Q: What is the target, and where does the binder sit?

A: It is a polymerase nucleotidyl transferase domain-containing protein from Planctomycetota, possibly just one domain of it. A nanobody is modelled against a site of helices, strands and loops, with aromatic side chains among charged ones. All structures and outcomes here are computed by prediction, not measured in an experiment.

Q: Here are the sequences, each numbered sequentially, without an antibody scheme.

Target: MPPLTEYKLLPEGVCTLTLAQVERLFGSFQRSDRRVKLYQQLSEYVTELRQAKLNVSLIVNGSFVMPAVDDPEDIDLILVLPRDWDSQADVRPFEYNLLSKRAIKRKYGFDVFVVRDGSPEEREWIAFFTQINVKWCQPPHDLPIDCKKGLVRITL

Starting nanobody, the first baseline: EVQLVESGGGLVQPGGSLRLSCTTSTSLSDIDMMGWYRQAPGKQRELVASIIRNGSTRYADSMKGRFTISRDNARNTVFLEMNNLTTEDTAVYYCNAVIALDGILSTDYWGQGTQVTVSS

Co-folded model of the target and the binder:
């Protein structure tokens, strides 16, 4: 893991971690049952994507990737499709729900935002999630309004 | 096809306030991100603020905390509240929506824009 900033945040940028590293850093926190549950849901989703052999990656965000937060509210995911993605050629019908924002929300509780690798949309979503939600800039957390954080990529 | 209709622009004196509205033809719960952009004469279009499906907001680094983006899911409307306006805020303001169509591909939709003019 890259060293945390003075505000206990991942440094700005997208760092690639394995699922095992994500568990150790964010998912097995003894003070919070919520982190364990969120990690288990993430792990199940990643496992299903790997079993389907979909050539995608995930960028993980939300308060889950903020180590100082004891009870994170959520995980938000950027689902990154290859540049040449073709949904009709690359997805078998029974796997469609693995890429459906509504099905993913229903089964795992995640908000998913789908982009193509290298697209303007990918850059926009990364920039959005790099910014700290304004609620963390209020008491008692008091992070600076222009504070930024890093995100976590999991490659499949 | 998603339609976006902006309203609320107009002429205002420096120090004044305006509230822009963007009404969508589809449910906001189906839209991944709504945003406000602006374009002044001779300049590139720039992001002002955005709000995503879970309610989280982002503001351009150049914003001074004078602008607030919000939404009303029941009315399919996103708002931009602009306070303490200056002549440098004069621009056409555009509403933008990003949604996944065909299940997994994101597509941008744009409104026609609404003029905001700050002039004494």
């Amino acid at each position: 893991m890259p060293p945390l900033t003075e505000y206990k945040l991942l440094p700005e940028g997208v760092c690639t971690l394995t699922l095992a590293q994500v568990e150790r850093l964010f998912g097995s926190f003894q003070r919070s049952d919520r982190r364990v549950k969120l990690y288990q849901q993430l792990s199940e989703y990643v496992t299903e994507l790997r079993q389907a052999k979909l050539n995608v990656s995930l960028i993980v965000n939300g308060s889950f990737v903020m180590p100082a937060v004891d009870d994170p509210e959520d995980i938000d995911l950027i689902l990154v499709l290859p540049r040449d993605w073709d949904s009709q050629a690359d997805v078998r019908p029974f796997e469609y729900n693995l890429l459906s924002k509504r099905a993913i929300k229903r089964k795992y509780g995640f908000d998913v935002f789908v982009v193509r690798d290298g697209s303007p949309e990918e850059r926009e979503w990364i920039a959005f999630f790099t910014q700290i939600n304004v609620k963390w800039c209020q008491p008692p957390h008091d992070l600076p309004i222009d504070c930024k954080k890093g995100l976590v990529r999991i490659t499949l | 096809e998603v339609q976006l209709v902006e309203s609320g622009g107009g002429l205002v004196q420096p120090g004044g306030s305006l509230r822009l509205s963007c009404t969508t033809s589809t449910s906001l719960s189906d839209i991944d991100m709504m945003g406000w952009y602006r374009q002044a004469p001779g300049k590139q279009r720039e992001l002002v603020a955005s709000i995503i499906r879970n309610g989280s907001t982002r503001y351009a680094d150049s914003m001074k905390g004078r602008f607030t983006i919000s939404r009303d899911n029941a009315r399919n409307t996103v708002f931009l509240e602009m306070n303490n306006l200056t002549t440098e805020d004069t621009a056409v303001y555009y509403c933008n929506a990003v949604i996944a169509l065909d299940g997994i591909l994101s597509t941008d939709y744009w409104g026609q824009g609404t003029q905001v003019t700050v002039s004494s």

What do D32V and M33V do?

A: In CDR1, Asp32 forms a salt bridge with target Lys101 and touches Phe113 and Trp125, while Met33 lies against target Trp125 and Phe128. Predicted binding is greatly reduced, and no reliable pose emerges. Valines probably lack the charge and reach needed, though the two effects cannot be separated.

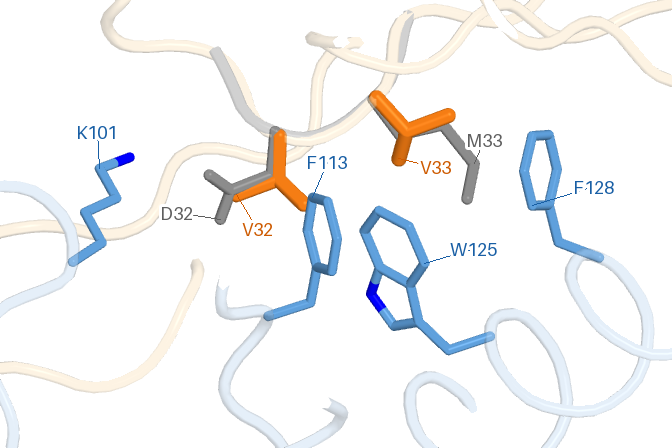
D32V and M33V on the baseline pose, old side chains gray and new orange, with target Lys101, Phe113, Trp125 and Phe128 blue. Each close-up shows one of several predicted models, with close polar atoms joined by dashes; some don't hold up in repeat predictions, and the text doesn't count them.

Q: What about R58F with G103L?

A: Arg58 in CDR2 rests on target Phe128 and Gln131, and Gly103 in CDR3 grazes target Leu99. This mutant scores far below the baseline. Its placement is uncertain, but a rigid ring or the loss of a flexible glycine could be responsible.

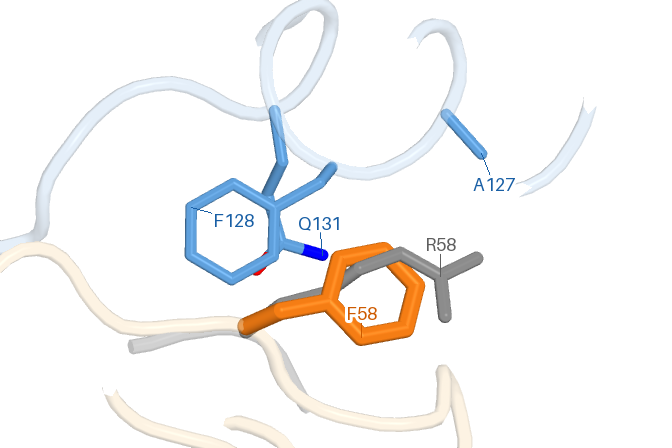
R58F beside target Ala127, Phe128 and Gln131.

Q: And R58M with L105Y?

A: Arg58 changes again, along with CDR3's Leu105, which only brushes target Arg116. Predicted binding is essentially unchanged, so neither replacement is kept. Met58 touches target Ala127, Phe128 and Gln131, suggesting that a flexible, uncharged chain can serve here. Tyr105 reaches target Leu81, Ser87 and Val91 and hydrogen-bonds to Trp85. Losses elsewhere, including binder Arg53's salt bridge to target Asp111, may offset these gains.

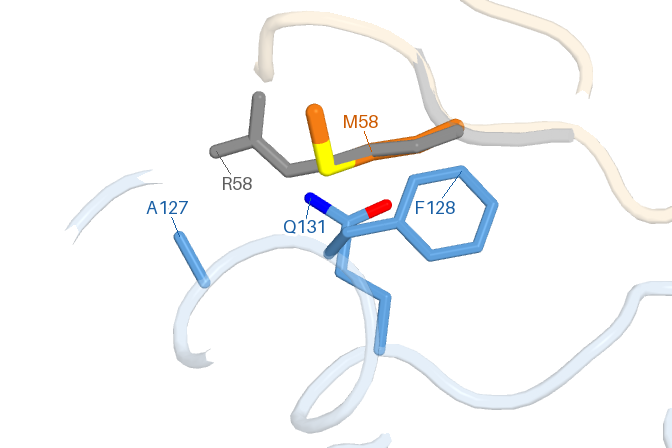
R58M near target Ala127, Phe128 and Gln131.

Q: How do I52Y and R58I fare?

A: Ile52 in CDR2 nestles among target Phe113, Trp125, Phe128 and Phe129, sharing Phe128 with binder Arg58. The modelled interaction gets much weaker, leaving no dependable pose. Tyrosine may crowd the aromatic cluster, or branched isoleucine may fit position 58 poorly.

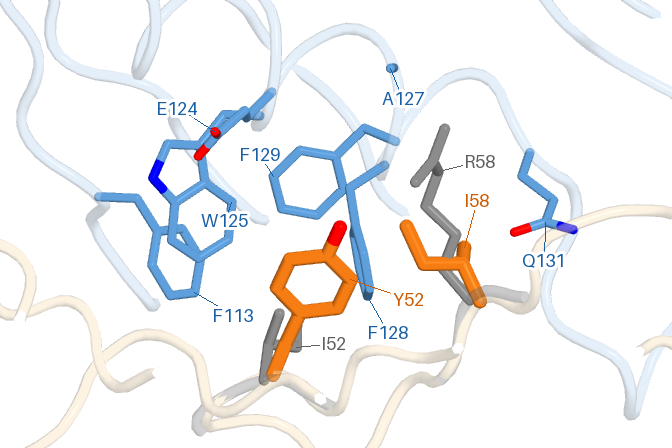
I52Y and R58I on the baseline pose, with target Phe113, Trp125, Phe128 and Gln131.

Q: What happens with D32Y and S50L?

A: Asp32 pairs with target Lys101, and Ser50 in CDR2 lightly touches target Phe128. The combination is computed to be strongly unfavorable. Without a trustworthy structure, the missing negative charge and the added bulk are both plausible causes.

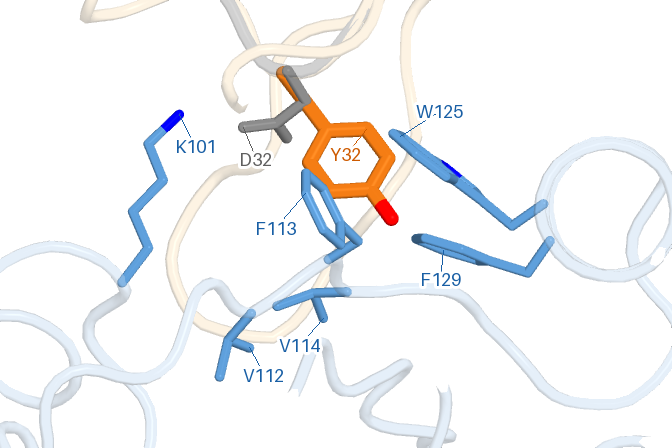
D32Y on the baseline pose, near target Lys101, Phe113 and Trp125.

Q: And S56G with S106W?

A: Ser56 in CDR2 touches target Phe128 and hydrogen-bonds to Asn133, while Ser106 in CDR3 hydrogen-bonds to the backbone of target Val114. This mutant is expected to be a weaker binder. Its contacts are unresolved, but each replacement removes a hydroxyl that may help hold its loop against the target.

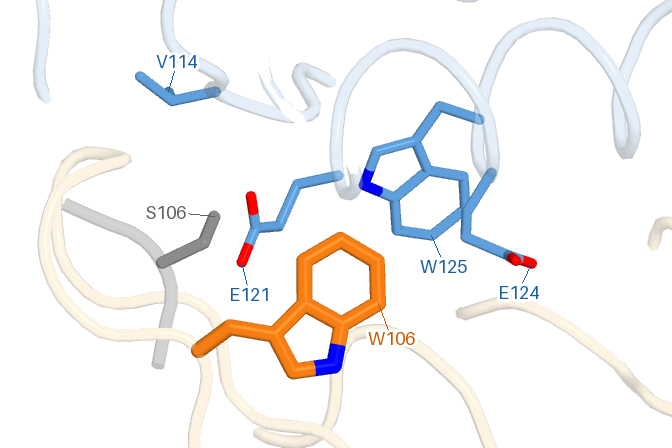
S106W with target Val114, Glu121, Glu124 and Trp125.

Q: What does D32L with S106Y give?

A: These replace the binder's partners for target Lys101 and the Val114 backbone. Predicted binding is sharply reduced, with no settled pose. Leucine approximates aspartate's shape but cannot form a salt bridge, and tyrosine may be too bulky beside the target strand.

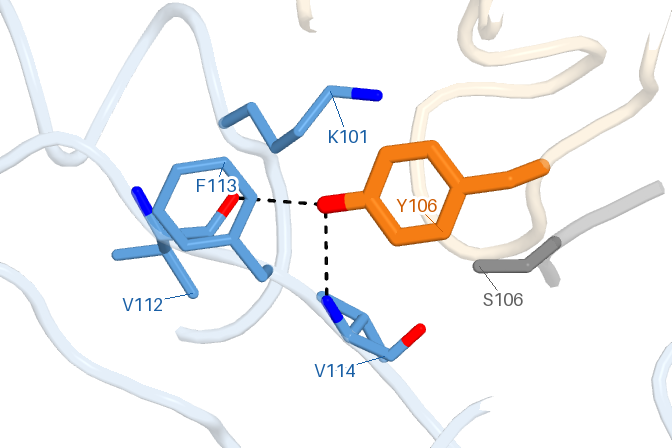
S106Y with target Lys101, Val112, Phe113 and Val114.

Q: How about S50Y and D108Y?

A: Ser50 sits at the edge of target Phe128, and CDR3's Asp108 lies near the likewise negative target Glu121. The mutant scores far below the baseline and cannot be placed reliably. Any relief of repulsion is perhaps outweighed by the difficulty of fitting two large rings.

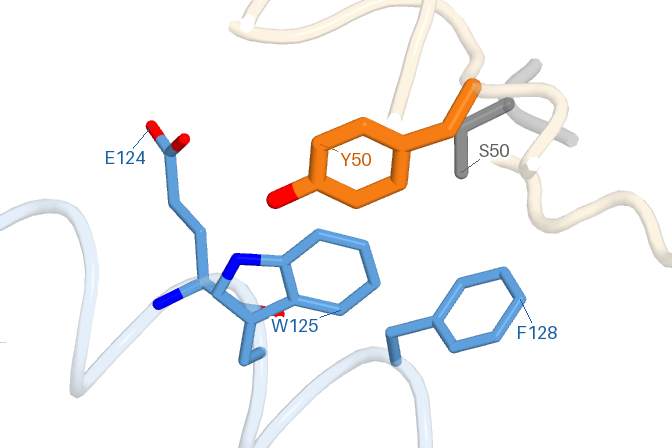
S50Y beside target Glu124, Trp125 and Phe128.

Q: What comes of D30Y with S106F?

A: Asp30 in CDR1 forms a salt bridge with target Arg102, and its backbone hydrogen-bonds to target Lys101. Ser106 bonds to target Val114. The modelled interaction gets far weaker. No clear pose results, though the aromatic rings presumably cannot replace the polar side-chain links.

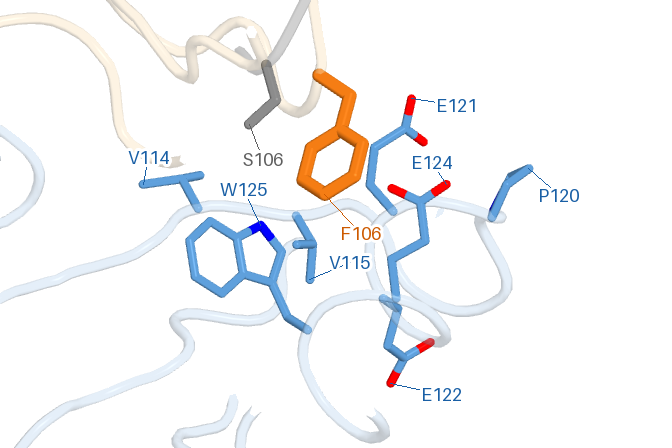
S106F on the baseline pose, near target Val114, Val115, Glu121 and Trp125.

Q: And R53S with L105H?

A: Arg53 in CDR2 pairs with target Asp111, bonds to the Val112 backbone and touches Phe113, though it sits near positive Lys101. Binder Leu105 skims target Arg116. The pair is computed to be unfavorable, and its geometry is uncertain. Serine may give up more in contacts than it saves in repulsion, but histidine could also contribute.

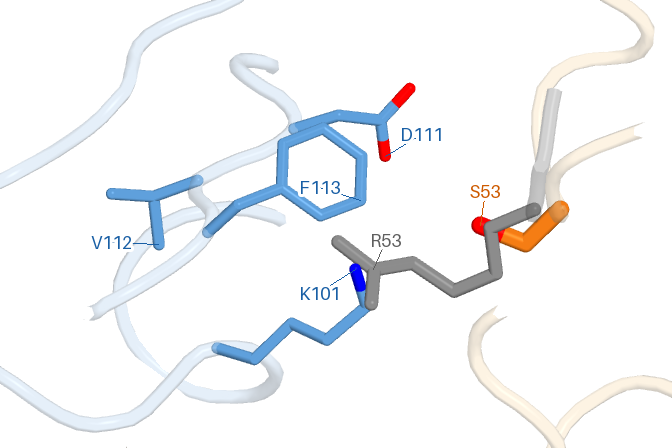
R53S with target Lys101, Asp111, Val112 and Phe113.

Q: What about D32Y with I52V?

A: Both original residues touch target Phe113 and Trp125, and Asp32 also makes its salt bridge. A much weaker binder is expected, with no convincing pose. Losing the charge may matter, as may shortening the side chain that sits among the target's rings.

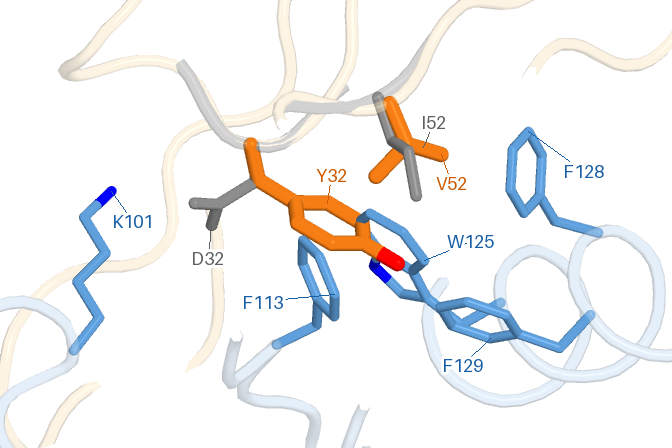
D32Y and I52V on the baseline pose, with target Lys101, Phe113, Trp125 and Phe128.

Q: How does D32N with L105H compare?

A: Asp32, opposite target Lys101, becomes its neutral amide, and Leu105, near target Arg116, becomes more polar. Predicted binding is greatly reduced, and the new contacts cannot be read reliably. Since asparagine keeps aspartate's size, charge probably matters at position 32, although no mutant changes that position alone.

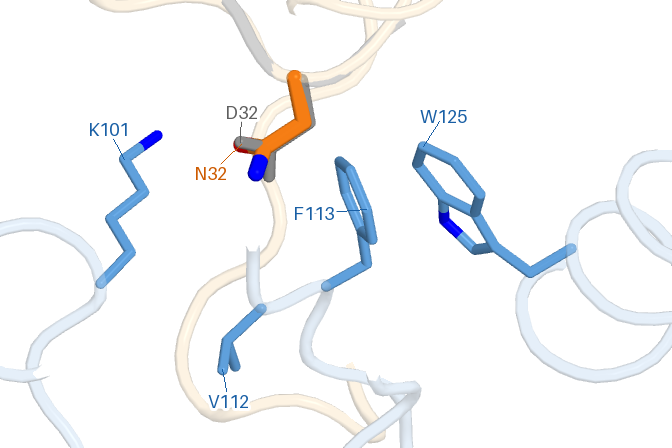
D32N on the baseline pose, beside target Lys101, Phe113 and Trp125.

Q: What do S50I and D102F do?

A: Ser50 and CDR3's Asp102 make only glancing contact, with target Phe128 and Tyr96 respectively. The mutant scores below the baseline. It has no dependable pose, and those faint original contacts do not explain the drop.

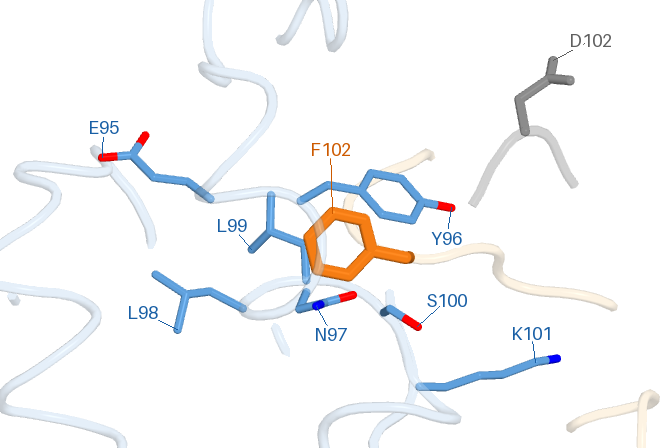
D102F on the baseline pose, near target Tyr96, Leu99 and Lys101.

Q: And S56D with V98I?

A: Ser56 meets target Phe128 and Asn133, whereas Val98 in CDR3 has no consistent target contact. Predicted binding is greatly improved, and this mutant becomes the baseline. Asp56 keeps the hydrogen bond to target Asn133, and Ile98 reaches target Glu124 and Trp125. Binder Gly103 gains a backbone hydrogen bond with target Lys101, although binder Ile52 loses some aromatic contacts and Arg53 its salt bridge. Isoleucine's extra carbon may fill a gap, and aspartate may accept the hydrogen bond better, but neither can be credited alone.

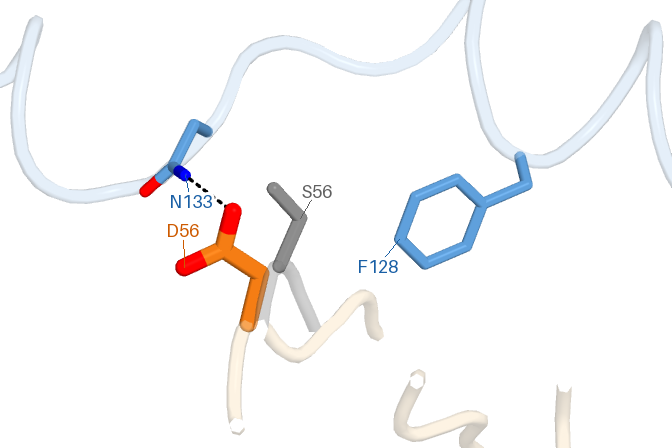
S56D beside target Phe128 and Asn133.

Q: What happens with S106Q and D108S?

A: In this baseline, Ser106 hydrogen-bonds to target Val114 and touches Glu121. Asp108 bonds through its backbone to target Glu121, but holds its charge near both Glu121 and Glu124. The modelled interaction gets stronger, and both replacements are kept. Gln106 retains the backbone bond to target Val114, lies along Phe113, Val115 and Glu121, and hydrogen-bonds to Trp125. Ser108 adds a side-chain hydrogen bond to target Glu121, and framework Tyr37 gains one to target Glu124, while binder Arg58 loses two to the target backbone. Longer polar reach, less repulsion or both probably account for the gain.

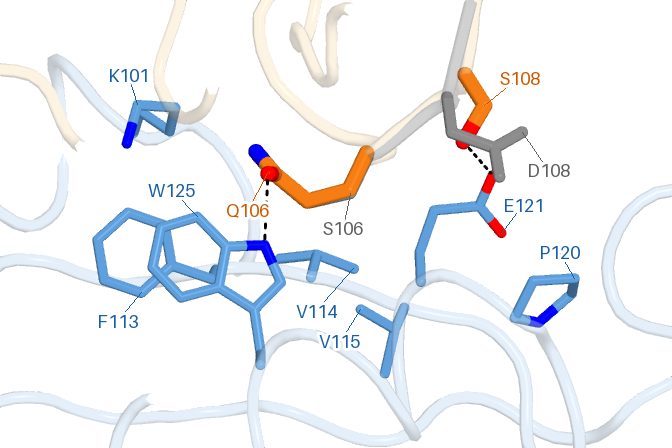
S106Q and D108S with target Phe113, Val114, Glu121 and Trp125.

Q: Which design is best overall?

A: The one carrying S56D, V98I, S106Q and D108S, which is expected to be a much stronger binder than the start.

Its sequence: EVQLVESGGGLVQPGGSLRLSCTTSTSLSDIDMMGWYRQAPGKQRELVASIIRNGDTRYADSMKGRFTISRDNARNTVFLEMNNLTTEDTAVYYCNAIIALDGILQTSYWGQGTQVTVSS

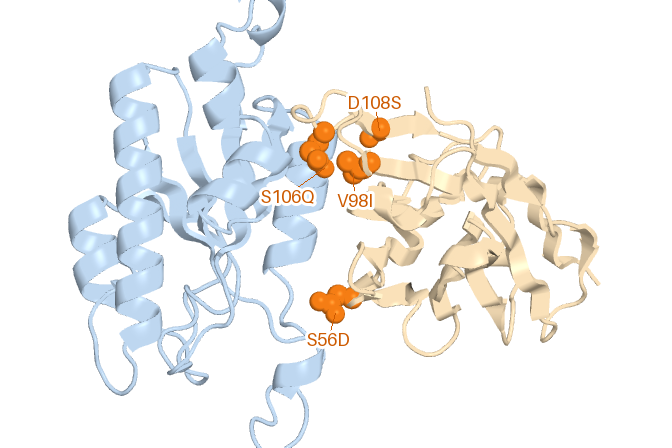
The final complex, target pale blue and binder pale orange, with side chains that differ from the start as orange spheres.

Q: What does this target want from a binder?

A: The predictions favor aliphatic side chains around the target helix bearing Glu124, Trp125 and Phe128, supplied by binder Met33, Ile52 and Ile98, with a long, flexible chain at position 58. They also favor matched polar partners: binder Asp32 for target Lys101, Asp56 for target Asn133, slender Gln106 along the target's Val114 strand, and small, neutral Ser108 beside target Glu121. They argue against removing the charge at binder position 32, enlarging position 50, or placing aromatic rings at 52, 58 or 106. Because the replacements all come in pairs, each single-position preference remains an inference.